Substitutions in a nanobody against sulfurtransferase TusE

The target is the bacterial sulfurtransferase TusE: MAQLKVGDFSLDLDEDGFIQQPEKWDKNVALALAETEGVNELSEKHWKLVNYLREYYQKFGVAPMIRKVCKDTNMKLNEIYELFPSGPAKGACKVAGLPKPTGCV

The starting nanobody, numbered sequentially along its chain like the target, is: QVQLQESGGGLVQAGGSLRLSCAASGTIFDENYLGWYRQAPGKEREFVATIVTDRYTNYADSVKGRFTISRDNAKNTVYLQMNSLKPEDTAVYYCAVPRDLDSTSTRDVDYWGQGTQVTVSS

Structure prediction before any mutation:
Amino acid sequence: MAQLKVGDFSLDLDEDGFIQQPEKWDKNVALALAETEGVNELSEKHWKLVNYLREYYQKFGVAPMIRKVCKDTNMKLNEIYELFPSGPAKGACKVAGLPKPTGCV
Amino acid sequence: QVQLQESGGGLVQAGGSLRLSCAASGTIFDENYLGWYRQAPGKEREFVATIVTDRYTNYADSVKGRFTISRDNAKNTVYLQMNSLKPEDTAVYYCAVPRDLDSTSTRDVDYWGQGTQVTVSS
């Protein structure tokens, strides 16, 4: 069982790198997760996408479909892959602290 | 109002090459995965390839190493370069919008093009 170190504490990761205590997510956890994906800084566009995914999930209980993400964030799909090389599901949803996606893309 | 338009099909001898093109509307091109499927005579439609970027592609095992999917963002166009063609590659080739990069099921396709015929003679 892998661990994510975040300052003075650790969170459990599943086999794909998703946090197992989503209630403990914050900006520092997001930055730590981003580093595991090769994303060393979270720009304004990164945060726009992460916040969108979290708000959507909090409201509907599922991750959004990719066309909905693109429309609501005004991002092209290839821009999302530039921001998160592992894509919206394995990249952005992971950094957003969402459960491993069954409905995101 | 056609959203996906295939071209480039035709008759080619075994061992030859063809390049298929799929012109998409800017909205479709920008907001979706794009891919190719095919349907041989008397068979079910099957997955060939998908693309998001030149680095993020997926291929059916039967075409790996022979077919290459690529895209031109300026022209909103996806290509399928088909090399070392075999008679078994004879099919109608469809440009499509799969639901995700890894799905190969035809049930997971949101939009289909009209298709372009590829015939490989022996």

Every structure and every change in binding described here is a computational prediction, not an observation.

How should the nanobody mutant carrying Y56H and Y111R rank against the starting design? Prediction: above it. In CDR2, H56 still rests on the target's Y81 but gives up the tyrosine's contact and backbone hydrogen bond with P85. In CDR3, Y111 brushes the target's R67, whereas R111 has no lasting partner. The binder shifts: its D30 gains a salt bridge to the target's K76, V52 meets N78 and R99 meets M65, while N32 loses its hydrogen bond to R67. The benefit may come from this resettling. Both substitutions carry forward, making this mutant the current lead.

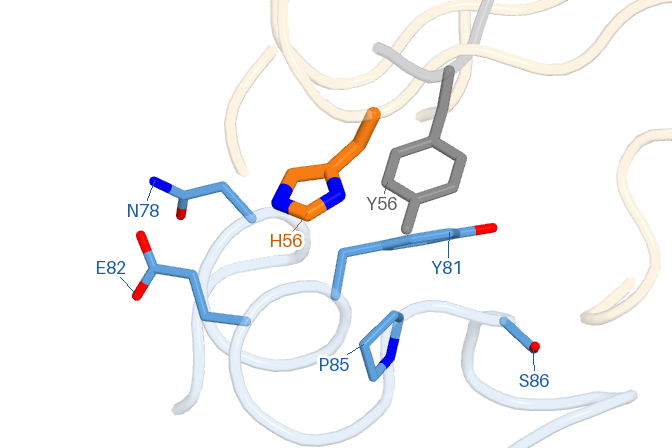
Y56H near the target's Y81 and P85, with the old side chain gray, the new one orange and target residues blue. Here and below, any dashes link polar atoms that lie close in one sampled model; the text goes by what most predictions agree on, which may be fewer bonds.

What is the verdict on I28L with D30G in CDR1: tighter, looser or the same binding? Prediction: looser. L28 reaches the target's R67, which I28 does not, but G30 loses the salt bridge to K76 and the backbone hydrogen bond with L77. The binder's D102 gains the target's T102, while its E31 leaves C70. Losing the aspartate's anchorage plausibly outweighs the gains, and the lead stands.

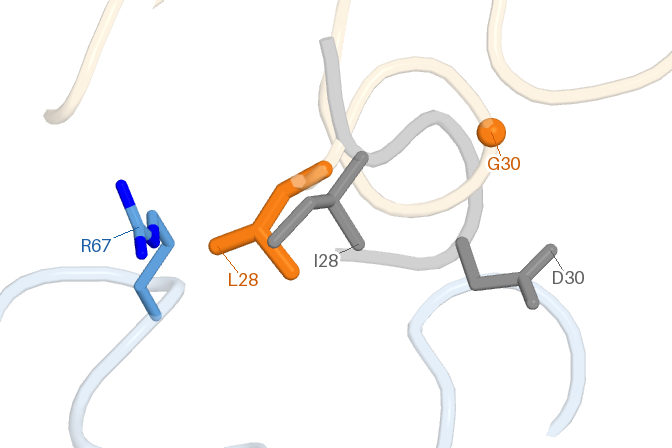
D30G and I28L near the target's R67, with the old binder laid onto the new pose.

Should we expect E31T, H56Y and D102Y to leave binding intact or change it? Prediction: change it, much for the worse. In the current lead, E31 lies against the target's C70, H56 against Y81, and D102 just reaches A89. The mutant has no dependable modelled placement, so its contacts cannot tell us which substitution is responsible.

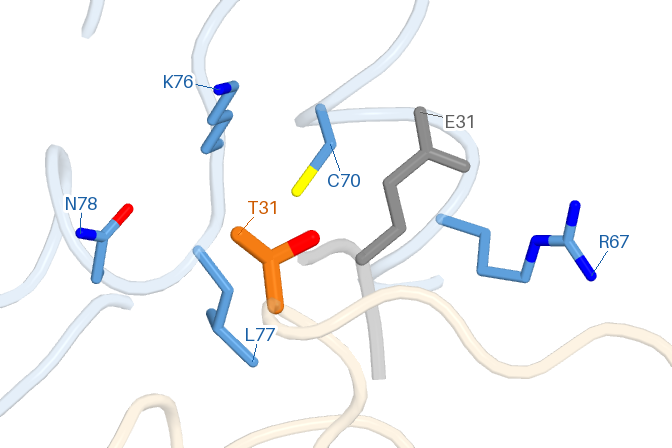
E31T overlaid on the lead's pose, near the target's R67, C70 and K76.

Is binding lower or higher after I28F, D30N and H56T? Prediction: much lower. Asparagine lacks the charge with which the binder's D30 pairs with the target's K76, and threonine offers Y81 no ring. Phenylalanine adds bulk at a position without a steady partner. Any of these could matter, since the model cannot place the mutant reliably.

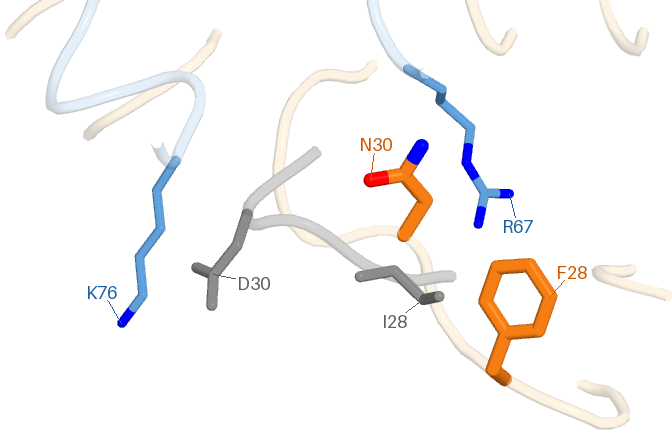
D30N and I28F overlaid on the lead's pose, near the target's R67 and K76.

Where should D100I with D102W, both in CDR3, rank against the current lead? Prediction: far below it. The two aspartates only graze the target, at I66 and A89 respectively, and the mutant's position is uncertain. Larger hydrophobic side chains may crowd this loop or alter its shape, so a light contact need not mean spare room.

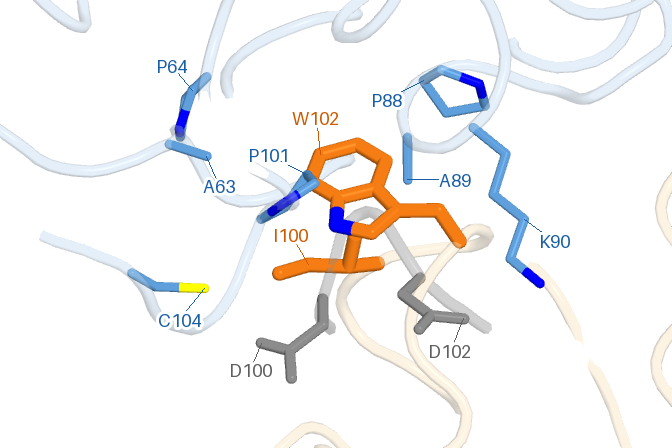
D102W and D100I overlaid on the lead's pose, near the target's P64, P88 and A89.

Do Y33M, L101W and D108F give tighter, looser or unchanged binding? Prediction: far looser. The lead's Y33 lies against the target's L77 and Y81, hydrogen bonding to the latter. Its L101 nestles among P64, I66, P88 and A89, and its D108 skims M65. Methionine lacks the tyrosine's hydroxyl, and tryptophan may overfill the leucine's site, though no trustworthy complex emerges to check this.

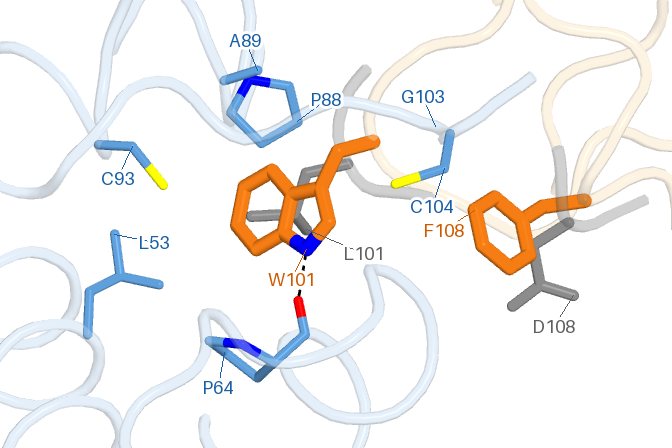
L101W and D108F near the target's P64, P88, A89 and C104.

Will D30H, Y33E and L101A preserve binding or alter it? Prediction: alter it, greatly for the worse. The binder loses the acid facing the target's K76, puts a charge beside L77 and shortens the side chain that reaches P88 and A89. Each change is a chemically plausible liability, but with the pose unresolved we cannot separate them.

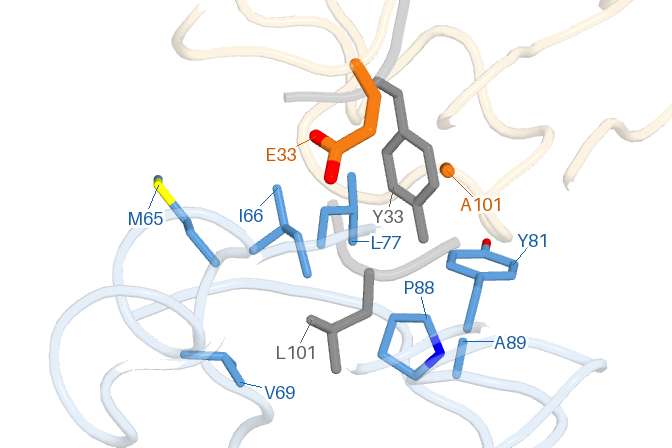
L101A and Y33E overlaid on the lead's pose, near the target's I66, L77, Y81 and P88.

Does binding fall or rise with V52I, L101P and D102G? Prediction: it falls. The binder's V52 touches the target's L77, N78 and Y81, but I52 keeps only Y81. P101 leaves the leucine's nonpolar site and merely grazes Y81, and G102 has no steady partner. The binder moves, losing D30's salt bridge to the target's K76 and R99's backbone hydrogen bond with I66. Proline and glycine may together reshape CDR3.

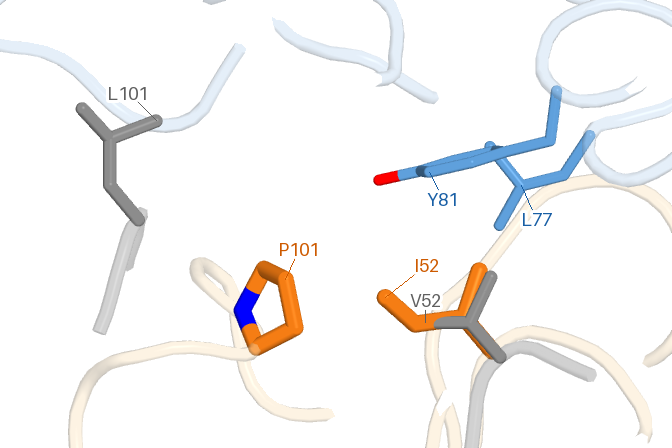
L101P and V52I near the target's L77 and Y81, with the old binder laid onto the new pose.

How should E31D with H56Y rank against the current lead? Prediction: about level with it. The shorter D31 loses the target's C70 and only brushes R67. Y56 contacts N78 as well as Y81, and the binder's T53 also picks up N78. The gains may offset the loss, or neither may matter much. The lead is unchanged.

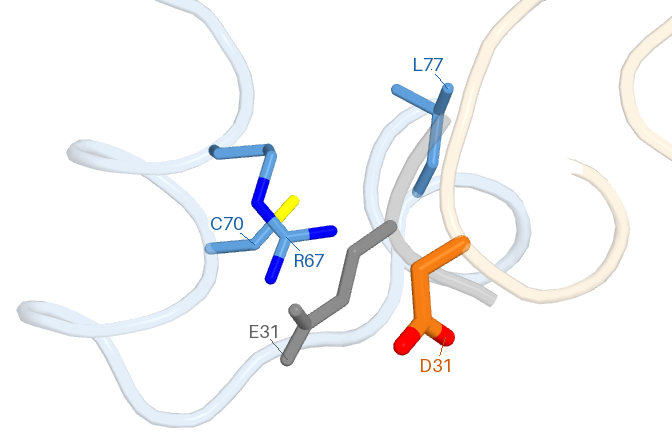
E31D near the target's R67, C70 and L77.

Is the verdict on N32H with H56Y tighter, looser or the same? Prediction: looser. The lead's N32 sits against the target's R67 and its H56 against Y81, but the mutant cannot be positioned with confidence. Since H56Y is tolerated alongside E31D, suspicion falls on H32, whose ring may fit poorly beside the arginine.

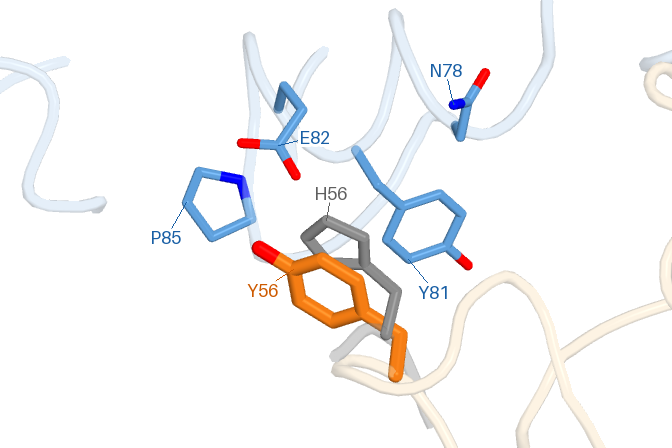
H56Y near the target's N78, Y81, E82 and P85.

Should E31W, Y33M and R99I leave binding intact or change it? Prediction: change it, much for the worse. Tryptophan adds bulk by the target's C70, methionine removes the ring and hydroxyl facing Y81, and isoleucine replaces the long side chain resting on M65. The binder's R99 also hydrogen bonds with the target's I66 through its backbone, which a β-branched residue might disturb. No reliable pose is available to distinguish these possibilities.

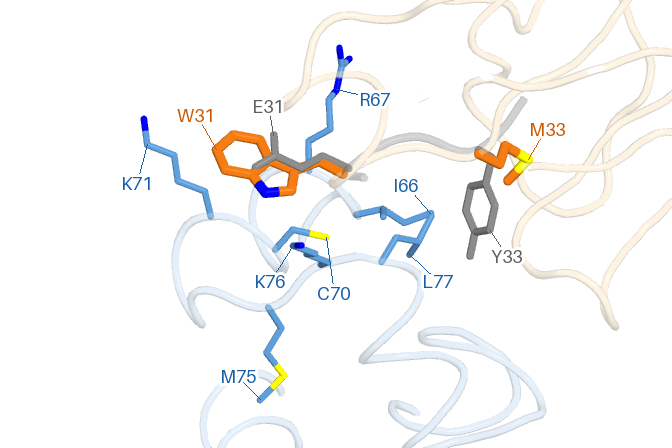
E31W and Y33M near the target's I66, C70, K76 and L77.

Is binding lower or higher after D30Y, Y33F and D102W? Prediction: much lower. F33 keeps a ring but cannot make the hydroxyl's hydrogen bond to the target's Y81, Y30 cannot form a salt bridge with K76, and W102 adds bulk near A89. The placement is uncertain and the substitutions come together, so this does not measure the hydroxyl's worth.

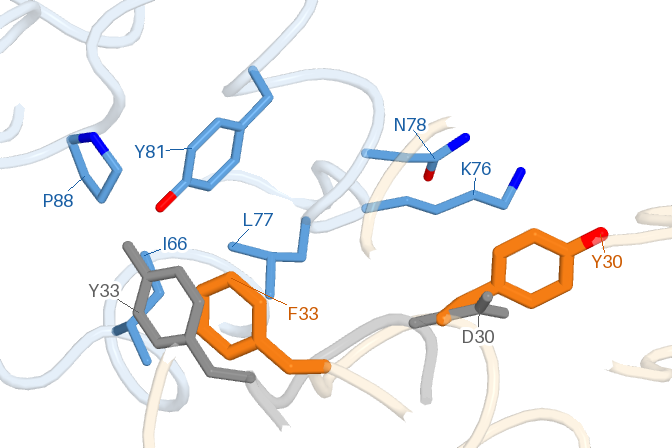
Y33F and D30Y near the target's K76, L77 and Y81.

Where does the mutant with N32Y, V52T and H56W rank against the current lead? Prediction: far below it. Larger rings replace the side chains facing the target's R67 and Y81, and threonine puts a hydroxyl where valine meets L77, N78 and Y81. Crowding or a poorly satisfied polar group could be responsible, but the model settles on no convincing arrangement.

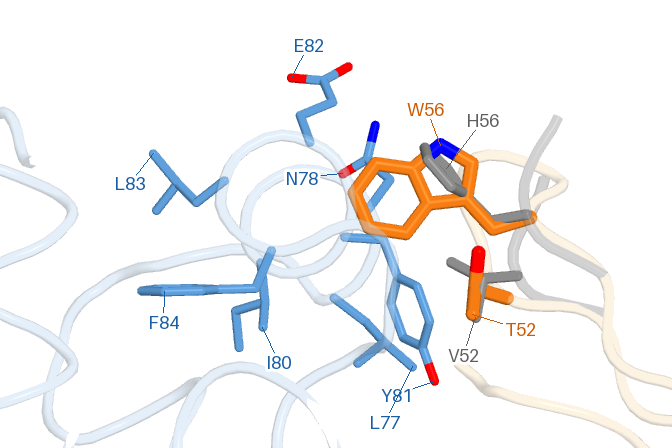
H56W and V52T overlaid on the lead's pose, near the target's L77, N78, Y81 and E82.

Do D30E and E31M make binding tighter, looser or no different? Prediction: looser. E30 retains the salt bridge to the target's K76 and the backbone hydrogen bond with L77, and M31 touches C70 just as glutamate does. The contacts do not explain the decline.

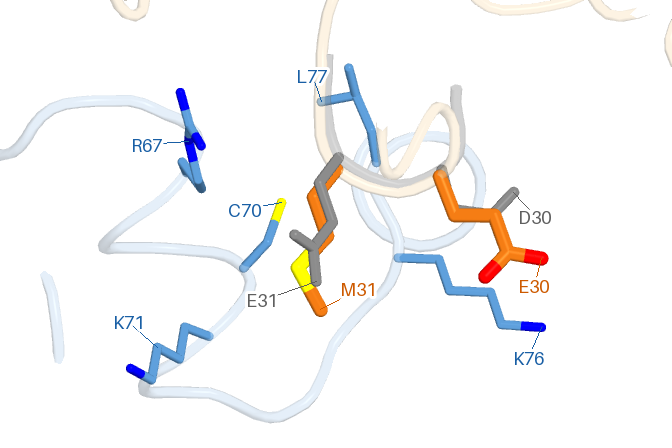
E31M and D30E near the target's C70, K76 and L77.

Should we expect binding to stay as it is after Y33D, R99S and L101K? Prediction: no, it changes greatly for the worse. Charges replace the binder's ring beside the target's L77 and its leucine among P64, I66, P88 and A89, while serine offers M65 little surface. Burying charge against nonpolar groups is generally costly, a reasonable guess here in the absence of a dependable structure.

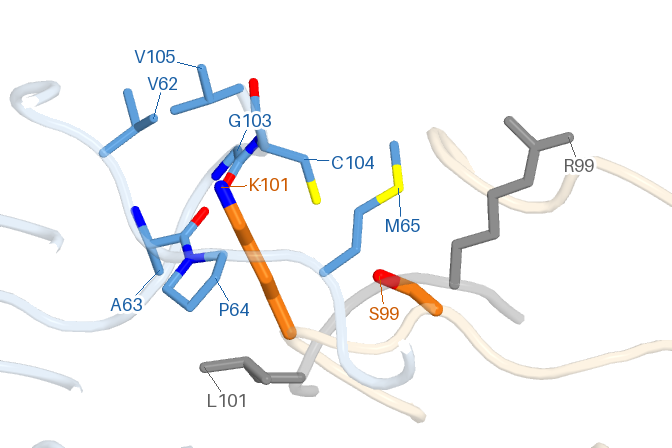
L101K and R99S overlaid on the lead's pose, near the target's P64, M65 and C104.

Does binding go down or up with R99W, D100T and D108W? Prediction: far down. In the current lead these CDR3 positions face the target's M65 and I66, with R99 supplying the backbone hydrogen bond. Two tryptophans and a β-branched threonine may prevent that close approach, although the mutant's docking is too uncertain to show it.

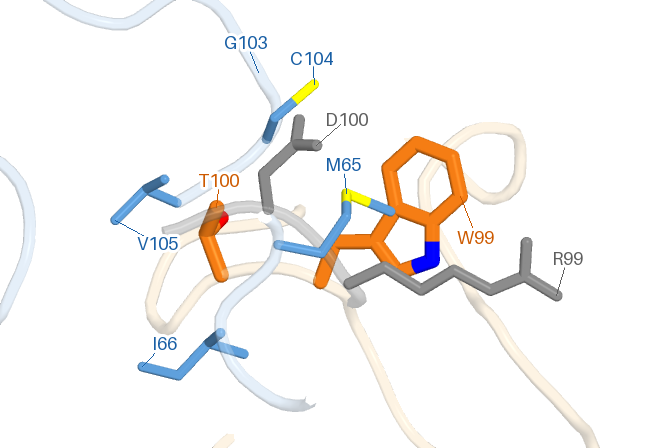
R99W and D100T near the target's M65, I66 and C104.

How should N32D with Y33A rank against the current lead? Prediction: far below it. An aspartate beside the target's R67 might seem attractive, but alanine removes the ring against L77 and Y81 along with its hydrogen bond. No firm pose results. Every mutant lacking the binder's Y33 has fared much worse, which suggests that this loss matters.

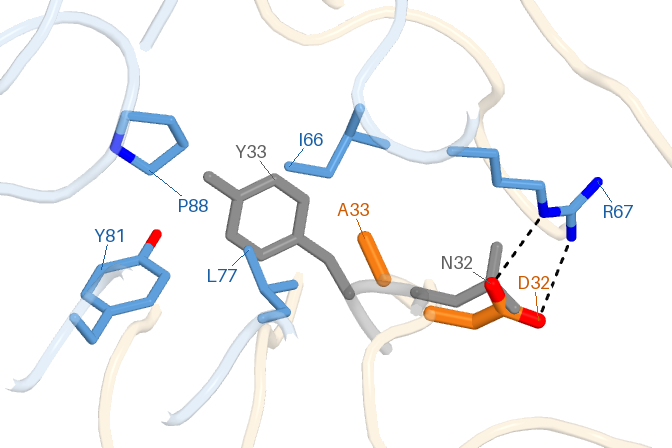
Y33A and N32D near the target's R67, L77 and Y81.

What is the verdict on E31Y, H56Y and D100G: tighter, looser or the same? Prediction: far tighter. Y31 keeps the target's C70 and adds K76, whose long aliphatic stem can lie against a ring. Y56 extends from Y81 to E82. G100 lightly touches C104 as well as I66, and the binder's L101 gains the target's A63, perhaps because glycine lets CDR3 settle closer. H56Y brings no net gain in its earlier combinations, which points toward Y31, G100 or their joint effect without isolating either. All three carry forward into the new current lead.

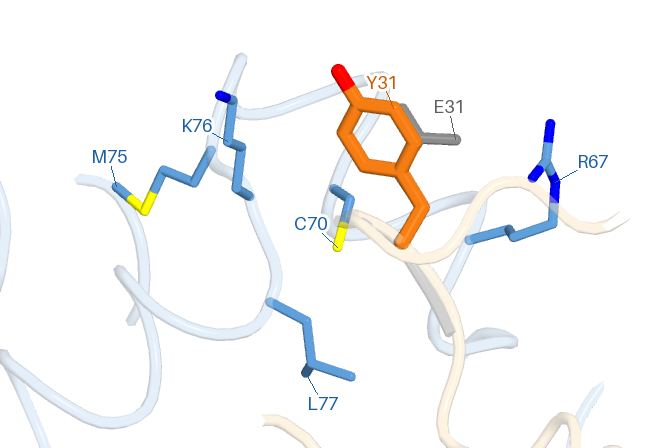
E31Y near the target's C70, M75 and K76.

Will D54E, T57I and D102Y leave binding intact or change it? Prediction: change it, much for the worse. Positions 54 and 57 in CDR2 have no steady target contact before or after, and Y102 loses the aspartate's light touch on the target's A89. The binder shifts: its D30 loses the salt bridge to the target's K76, R99 leaves M65, and Y56 trades E82 for P85. Substitutions at the margins can apparently unsettle contacts elsewhere, and these are not kept.

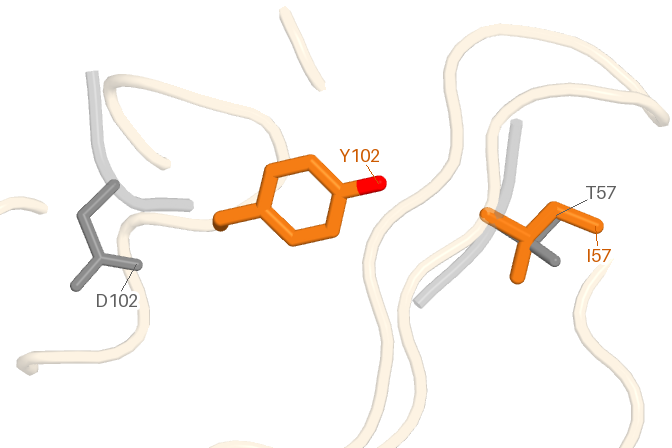
D102Y and T57I, with the old binder laid onto the new pose and no target residue near enough to draw.

The best design overall differs from the start by E31Y, D100G and Y111R, position 56 having returned to tyrosine. It is predicted to bind far better than the start, with moderate confidence in its modelled interface. Its sequence is: QVQLQESGGGLVQAGGSLRLSCAASGTIFDYNYLGWYRQAPGKEREFVATIVTDRYTNYADSVKGRFTISRDNAKNTVYLQMNSLKPEDTAVYYCAVPRGLDSTSTRDVDRWGQGTQVTVSS

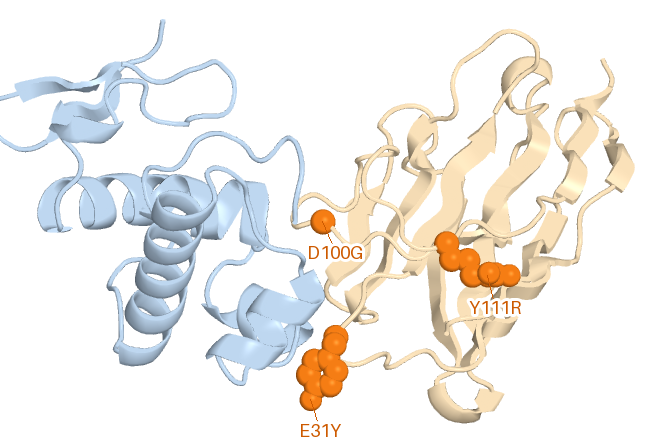
The final complex, with the target pale blue, the binder pale orange and side chains that differ from the start as orange spheres.

So what does TusE want from a binder? Around the target's K76 and the helical residues L77 to E82, the predictions favor aspartate at binder position 30 for the salt bridge, and tyrosine at 31 against C70 and K76. They favor tyrosine at 33, which covers I66, L77 and Y81 and hydrogen bonds to Y81, a compact valine at 52, and tyrosine or histidine at 56 beside Y81.

In CDR3, they favor arginine at 99, lying along the target's M65 with its backbone bonded to I66, and glycine at 100. Leucine at 101 suits the nonpolar patch formed by the target's A63, I66, P88, A89 and P101. The binder's R107 hydrogen bonds to the backbone of the target's T102, and its D108 rests against G103 and C104.

The predictions argue against replacing the binder's D30, N32, Y33, R99 or L101, and against large aromatics at 102 or 108. Since every mutant combines substitutions, these preferences describe patterns across combinations, and the contribution of any single residue remains an inference.